# Editing a nanobody against ribosome-binding factor A

The target is bacterial ribosome-binding factor A: MLAGKRAGRVGDQILKEVADLLMRKVKDPRVQGVTLSGIDLGNDLKMAKVYYSLIGGPAEIQKAQSGLESAKGFIKREVGRSLGLKYLPEILFKYDPSLAQGDHMEKIFEKIKKDEARAGTRSPDRSGQTDLQEPDDE

The starting nanobody, numbered sequentially along its chain, is: EVQLVESGGRLVRTGGSLRLSCAASGSTSGISQFGWFRQAPGKEREVVALIPSRSSGTWHADFVKGRFTISRDNAKNTVYLQMNSLKPEDTAVYYCAALGIVIKLAYWGQGTQVTVSS

This is the structural model for those sequences.
């Protein structure tokens, strides 16, 4: 039980760091259209499933998956250094088809808007992992 | 912080064409996708088209496929919606939106009115 809450918080930190690395350090053009939709870090903190989506068909998804796999080692090392973790979880990139459909993108934008109005617009301070795909305690 | 300003909405006749622009300013490097949405009177907002900020590919809703084309000019930080073969059903306020690389970060413009007369 306590491990589940710790895994959630560590997962949030990992997601933030991965997003920063993809934005600032990973230059592979194959990953430039990727949006991170969430993370699931196991309670033992050994496996982090990072969910992503993008606009495109199977060819674009395969390119993004390949680019993320190519950057995985770099991302894992930088996450470990940035967070000061004694263990370094494996990172799996999982495609999330919910963002590939336009109606899902509309729902995602609307949920973000509702959550910002409710939370007083604290955009940089995100406590939840994914508000639209994974119902969370926050 | 990202600001989005739409322009180009106006009254046009059925069958006409119109090009909307969305100028993005501020810290746009963290934006992964841009989109056009619309909201007709009495209806819910709906997605019209989406474009990644840095890669190829686009998505268009079925109800505009073949008539509308989303595009971008990265040098101008501007996203466009070319609207052809306009119908009265396309009458709506059109909004530009941006989605950050983490899905919880989204920005909206103020909208631009498109009115298509018979």
């Amino acid at each position: 039980m306590l491990a589940g809450k710790r895994a959630g918080r560590v997962g949030d930190q990992i997601l933030k760091e991965v997003a920063d690395l993809l934005m600032r350090k990973v230059k592979d053009p194959r990953v430039q259209g990727v949006t991170l939709s969430g993370i699931d870090l196991g309670n033992d903190l050994k496996m982090a499933k990072v969910y992503y989506s993008l606009i495109g068909g199977p060819a674009e998804i395969q390119k993004a998956q390949s680019g993320l796999e190519s950057a995985k080692g770099f991302i894992k090392r930088e996450v470990g250094r940035s967070l000061g973790l004694k263990y370094l979880p494996e990172i799996l990139f999982k495609y999330d088809p919910s963002l590939a459909q336009g109606d899902h993108m509309e729902k995602i934008f609307e949920k973000i808007k509702k959550d910002e109005a409710r939370a007083g617009t604290r955009s940089p301070d995100r406590s939840g992992q994914t508000d639209l795909q994974e119902p969370d305690d926050e | 912080e990202v600001q989005l300003v739409e322009s180009g909405g106006r009254l046009v006749r059925t069958g006409g064409s119109l090009r909307l622009s969305c100028a993005a300013s501020g810290s746009t490097s963290g934006i992964s996708q841009f989109g056009w949405f619309r909201q007709a009177p009495g209806k819910e907002r709906e997605v019209v088209a989406l474009i990644p900020s840095r890669s190829s590919g686009t998505w268009h809703a079925d109800f505009v496929k073949g008539r509308f084309t989303i595009s971008r000019d990265n040098a101008k930080n501007t996203v466009y919606l070319q609207m052809n073969s306009l119908k009265p059903e396309d009458t709506a306020v059109y909004y530009c939106a941006a989605l950050g690389i983490v899905i919880k970060l989204a920005y909206w413009g103020q909208g631009t009115q498109v009115t298509v007369s018979s």

Every structure and binding outcome here comes from computation, with nothing measured experimentally.

1. I101->F is predicted to leave binding about the same. In CDR3, I101 rests against target A19 and L22 and makes a backbone hydrogen bond with target L36. Phenylalanine keeps that bond but meets target M23 as the pose shifts. The site appears to accommodate a larger hydrophobic group without rewarding it, and the starting design remains the baseline.

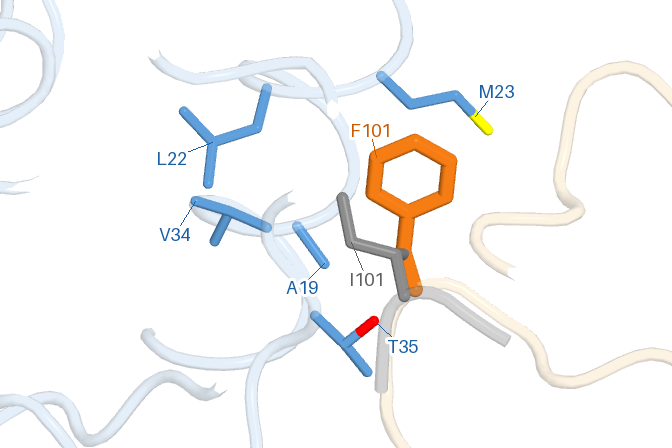
I101->F near target A19, L22 and M23, with the old side chain gray, the new one orange and target residues blue. In every panel, a dashed line is a polar contact in that particular model; only those that persist from model to model count as bonds in the text.

2. L99->Y + I101->T is expected to hurt binding. Binder L99 lies against target T35, M105 and F109, while I101 covers target A19 and L22. The variant cannot be placed reliably on the target. Adding polar groups to these largely hydrophobic contacts may be costly, though the two effects cannot be separated. Neither edit is kept.

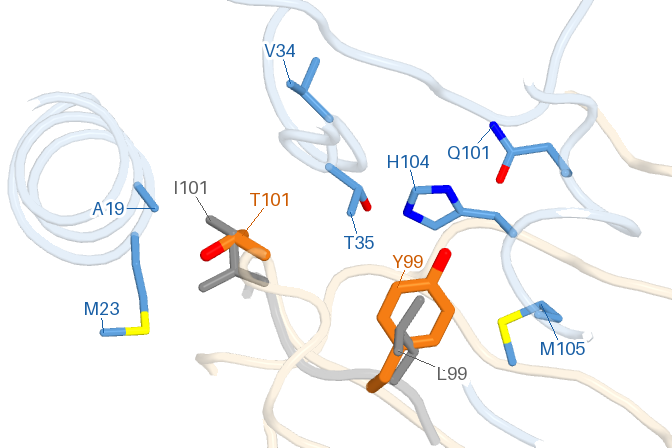
L99->Y + I101->T, with target A19, M23, T35 and M105.

3. G57->N is predicted to improve binding and enters the baseline. The CDR2 glycine has no consistent target contact, whereas asparagine grazes target I55 and E60. Elsewhere, binder R45 loses its salt bridge to target E110. Such faint new contacts do not clearly explain the gain.

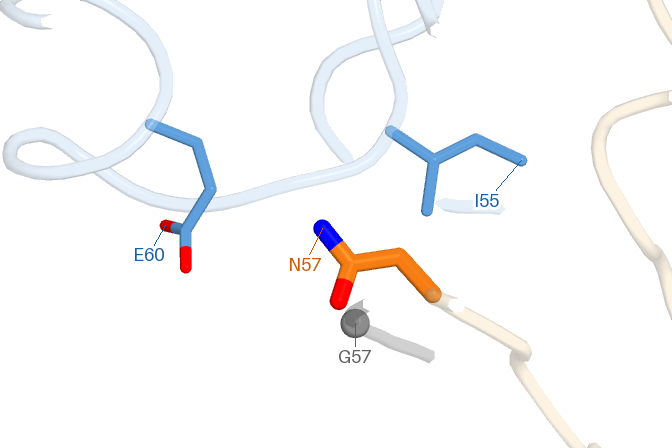
G57->N beside target I55 and E60.

4. S32->D is predicted to impair binding severely. In CDR1, S32 hydrogen-bonds to T35 on a target strand, and with aspartate no dependable complex emerges. A likely reason is that a carboxylate cannot donate a hydrogen bond as a hydroxyl can, and its charge is costly to bury. Serine stays.

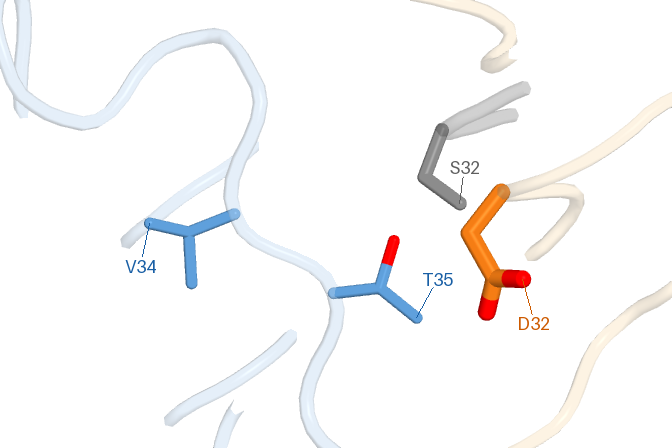
S32->D beside target V34 and T35.

5. L105->K is expected to help binding and is carried forward. The CDR3 leucine has no regular partner, but lysine lies along target Q133 and hydrogen-bonds to its backbone. A long, positive side chain plausibly suits the target's acidic C-terminal stretch, although a contact so near the chain's end may be fleeting.

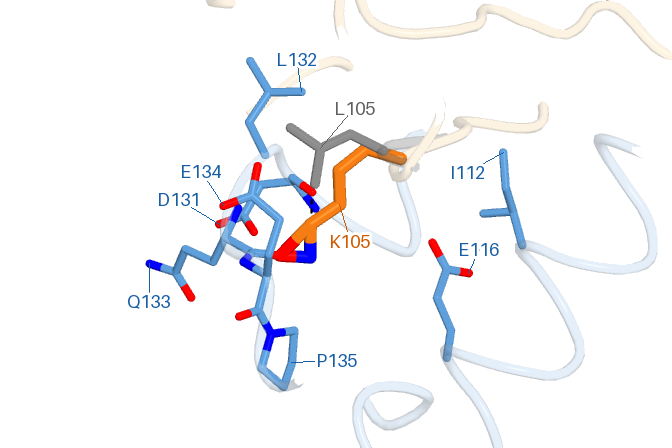
L105->K, with target I112, E116 and D131 through P135.

6. With S55->N + N57->F, predicted binding weakens. Binder position 55 goes from brushing target G33 to hydrogen-bonding with the backbone of target Q32. At position 57, phenylalanine keeps the contact with target E60 and adds target I55 and G56. These extra contacts do not explain the loss, and neither edit can be blamed alone. Both are dropped.

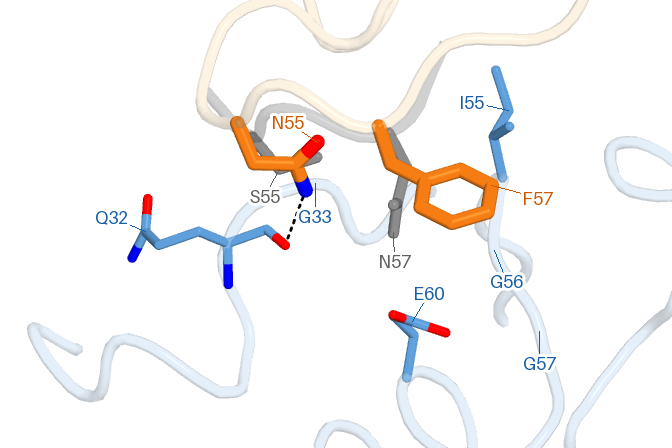
S55->N + N57->F, with target Q32, G33, I55, G56 and E60.

7. R54->Y is expected to hurt binding badly. In the baseline, this CDR2 arginine hydrogen-bonds to the backbone of target L22 and M23, and both touches and hydrogen-bonds to target Q32. Tyrosine leaves the binder's placement uncertain. Its rigid ring probably cannot replace a flexible side chain that offers several donors to backbone carbonyls, so arginine is retained.

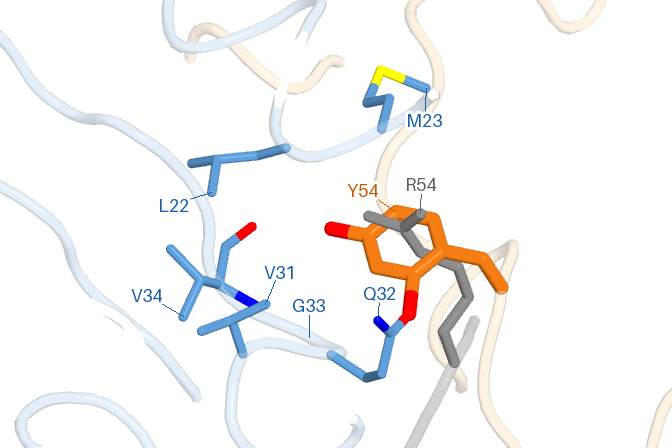
R54->Y among target L22, M23 and Q32.

8. R54->S is predicted to impair binding, though less than tyrosine does. Serine still touches target Q32 but loses arginine's hydrogen bonds, and a new bond from binder N57 to target E60 does not make up the difference. That both a small and a bulky replacement fall short suggests that arginine's reach and donors matter. The baseline stands.

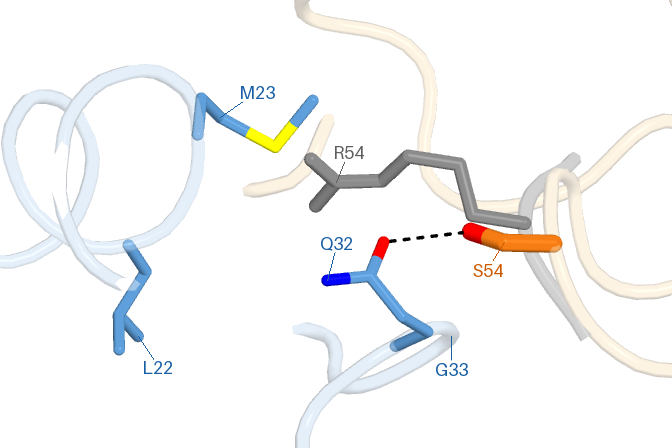
R54->S, with target L22, M23, Q32 and G33.

9. K104->Y is expected to hurt binding and is set aside. The CDR3 lysine only skims target I112 and E116, and tyrosine is similarly loose against target S37 and I112. Framework F37 also loses contact with target E106. The ring may give up a useful positive charge without finding a pocket in return.

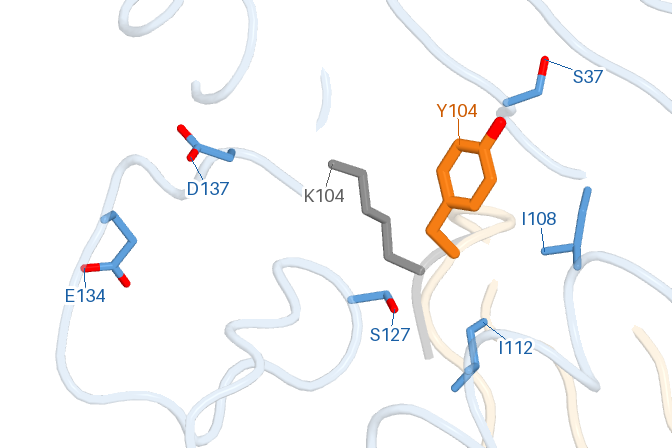
K104->Y near target S37, I108 and I112.

10. R54->F + I101->T brings a large predicted loss of binding. The baseline has R54 hydrogen-bonded to target L22, M23 and Q32, and I101 against target M23; the variant has no trustworthy bound arrangement. Phenylalanine's lack of side-chain donors fits the other results at position 54, but threonine may contribute too. The baseline keeps both original residues.

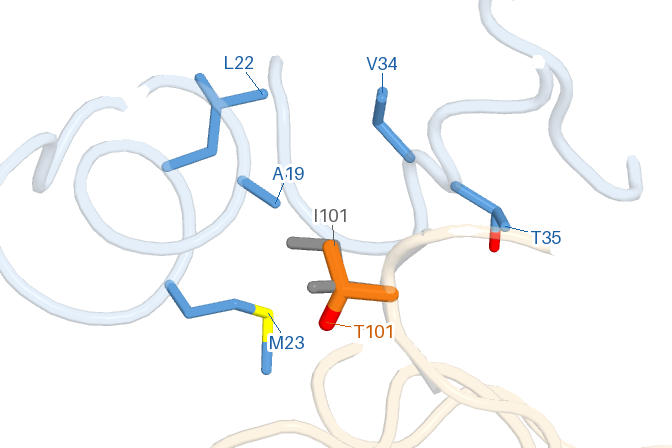
I101->T, with target A19, L22, M23, V34 and T35.

11. I103->P is predicted to impair binding greatly. Binder I103 contacts target T35, S37, L99 and I112 while its backbone hydrogen-bonds to that of target L36. With proline, the complex is poorly defined. Proline lacks an amide hydrogen and restricts the backbone, so it probably disrupts pairing with the target strand. Isoleucine remains.

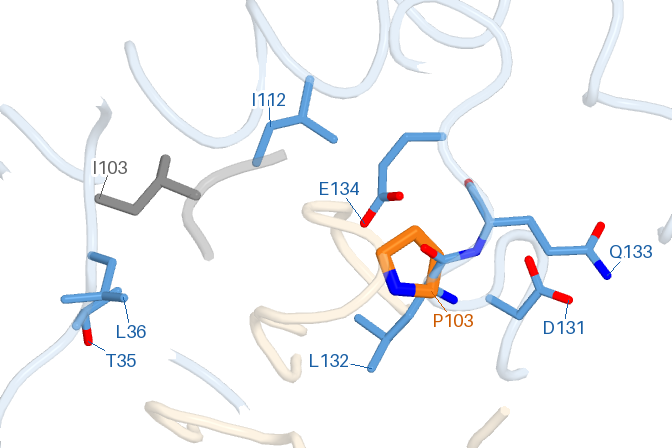
I103->P laid onto the earlier design's pose, with target T35, L36 and I112.

12. G30->S + P52->S is expected to help binding, and both edits join the baseline. In CDR1, position 30 grazes target M23 before and after. In CDR2, P52 rests on target I55, whereas serine only brushes target Q32, G33 and I55. Binder L50 also leaves target I55. The contacts do not account for the gain, and neither edit can be credited separately.

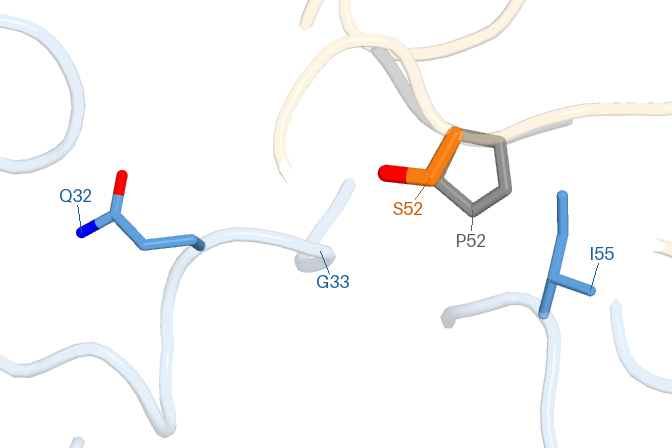
P52->S near target Q32, G33 and I55.

13. A98->K is predicted to impair binding. The CDR3 alanine lies just within reach of target F109, while lysine finds no lasting partner, and framework V47 loses its backbone hydrogen bond to target E106. The long, charged side chain may disturb how the binder sits against this helix. Alanine is kept.

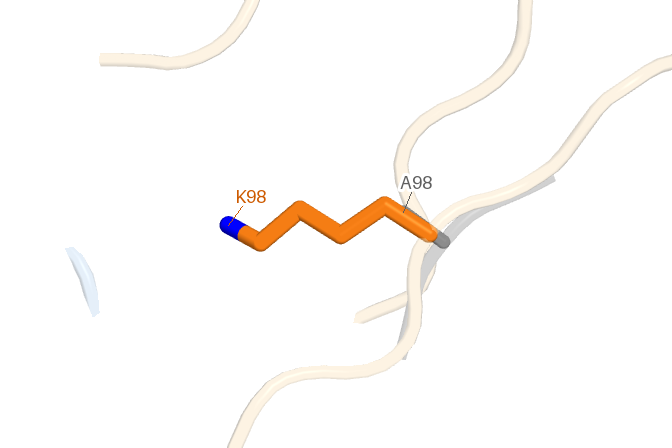
A98->K, with no target residue close enough to be drawn.

14. A106->F makes little difference to predicted binding. Binder A106 contacts target F109 and I112, and phenylalanine adds target M105 and I108. The pose shifts, however: framework F37 trades target E106 and F109 for M105, and binder V47 leaves target G102. Gains and losses along the helix seem to cancel, so the baseline is unchanged.

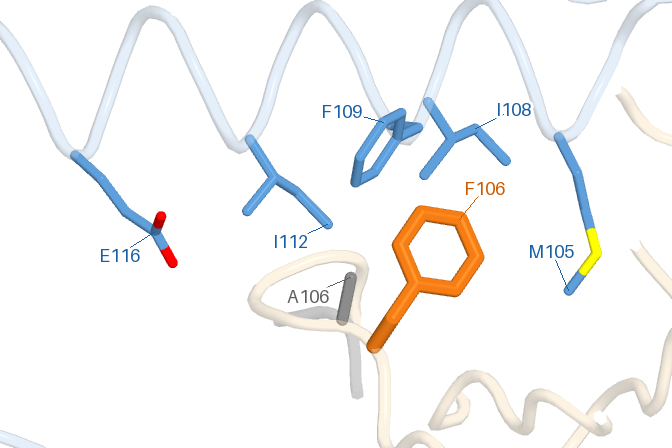
A106->F against target M105, I108, F109 and I112.

15. N57->I is expected to hurt binding. By now, binder N57 both touches target I55 and hydrogen-bonds to its backbone. Isoleucine preserves the contact but cannot make the bond, and binder L50's return to target I55 does not compensate. A preference for a polar side chain would also fit the earlier glycine and phenylalanine results. Asparagine stays.

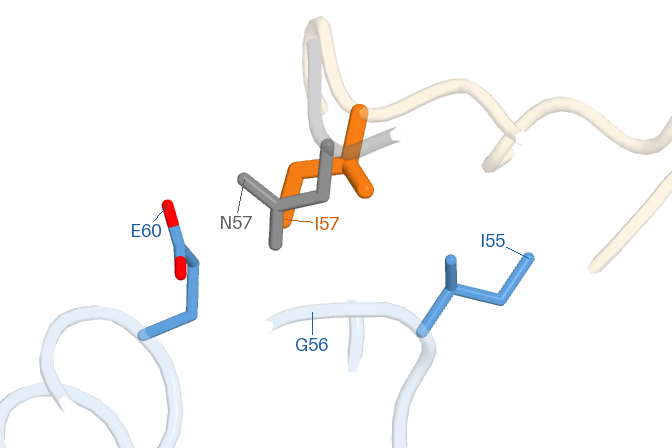
N57->I beside target I55, G56 and E60.

16. V102->P is predicted to improve binding and is adopted. Valine contacts target L15, while proline also reaches target A19 and L36. Neighboring binder I101 settles against target T35 and L36, although it loses its backbone bond to the latter, and binder Q33 loses its bond to target T35. Proline may shape CDR3 for a closer hydrophobic fit, just one position from where it is poorly tolerated.

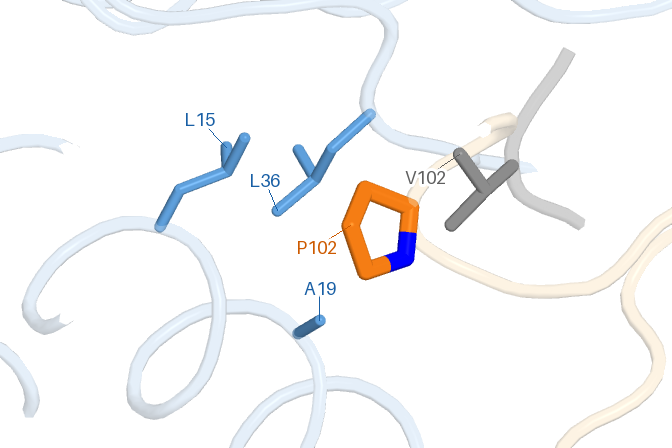
V102->P among target L15, A19 and L36.

17. S55->A is expected to help binding and is kept. Serine only skims target G33, whereas alanine sits against target Q32. Binder R54 gains a hydrogen bond to the backbone of target L22, while binder L99 loses contact with target M105. A small methyl group may let CDR2 sit in a way that suits the arginine.

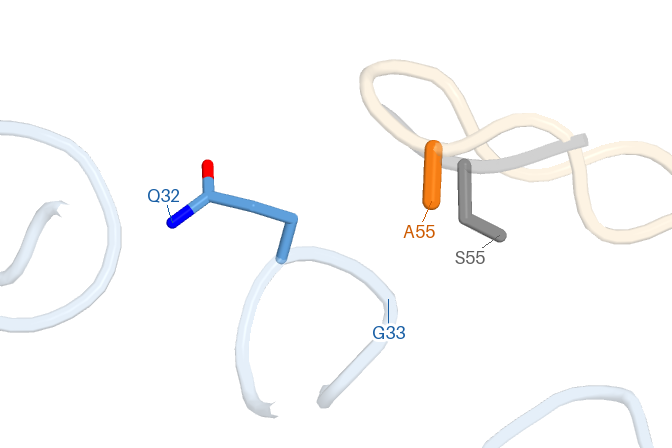
S55->A beside target Q32 and G33.

The best design carries G30->S + P52->S + S55->A + G57->N + V102->P + L105->K. It is predicted to bind far better than the start, with a confidently modelled interface: EVQLVESGGRLVRTGGSLRLSCAASGSTSSISQFGWFRQAPGKEREVVALISSRASNTWHADFVKGRFTISRDNAKNTVYLQMNSLKPEDTAVYYCAALGIPIKKAYWGQGTQVTVSS

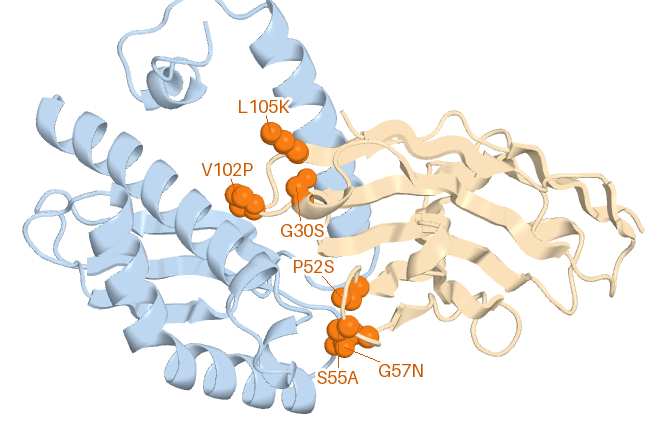
The final complex, with the target pale blue, the binder pale orange and side chains that differ from the start as orange spheres.

Against this target, the predictions favor a hydrophobic CDR3 segment. Binder I101 and P102 cover target L15, A19, M23 and L36, while binder I103 pairs its backbone with target L36. A second hydrophobic group, binder F37, A97, L99, A106 and W108, surrounds target F109. Larger rings at binder positions 101 and 106 bring no predicted gain.

Around these patches, the predictions favor specific polar side chains: S32 for target T35, R54 for target Q32 and the L22 backbone, and N57 for the backbone of target I55. Alanine is preferred at binder position 55, and lysine at 104 and 105. In the final model, K104 forms a salt bridge with target D12, though K105's contact with target Q133 does not persist.

The predictions argue against replacing R54, placing aspartate at 32 or lysine at 98, making 57 hydrophobic, or putting proline at 103. Threonine at 101 is also suspect, although it appears only alongside other edits.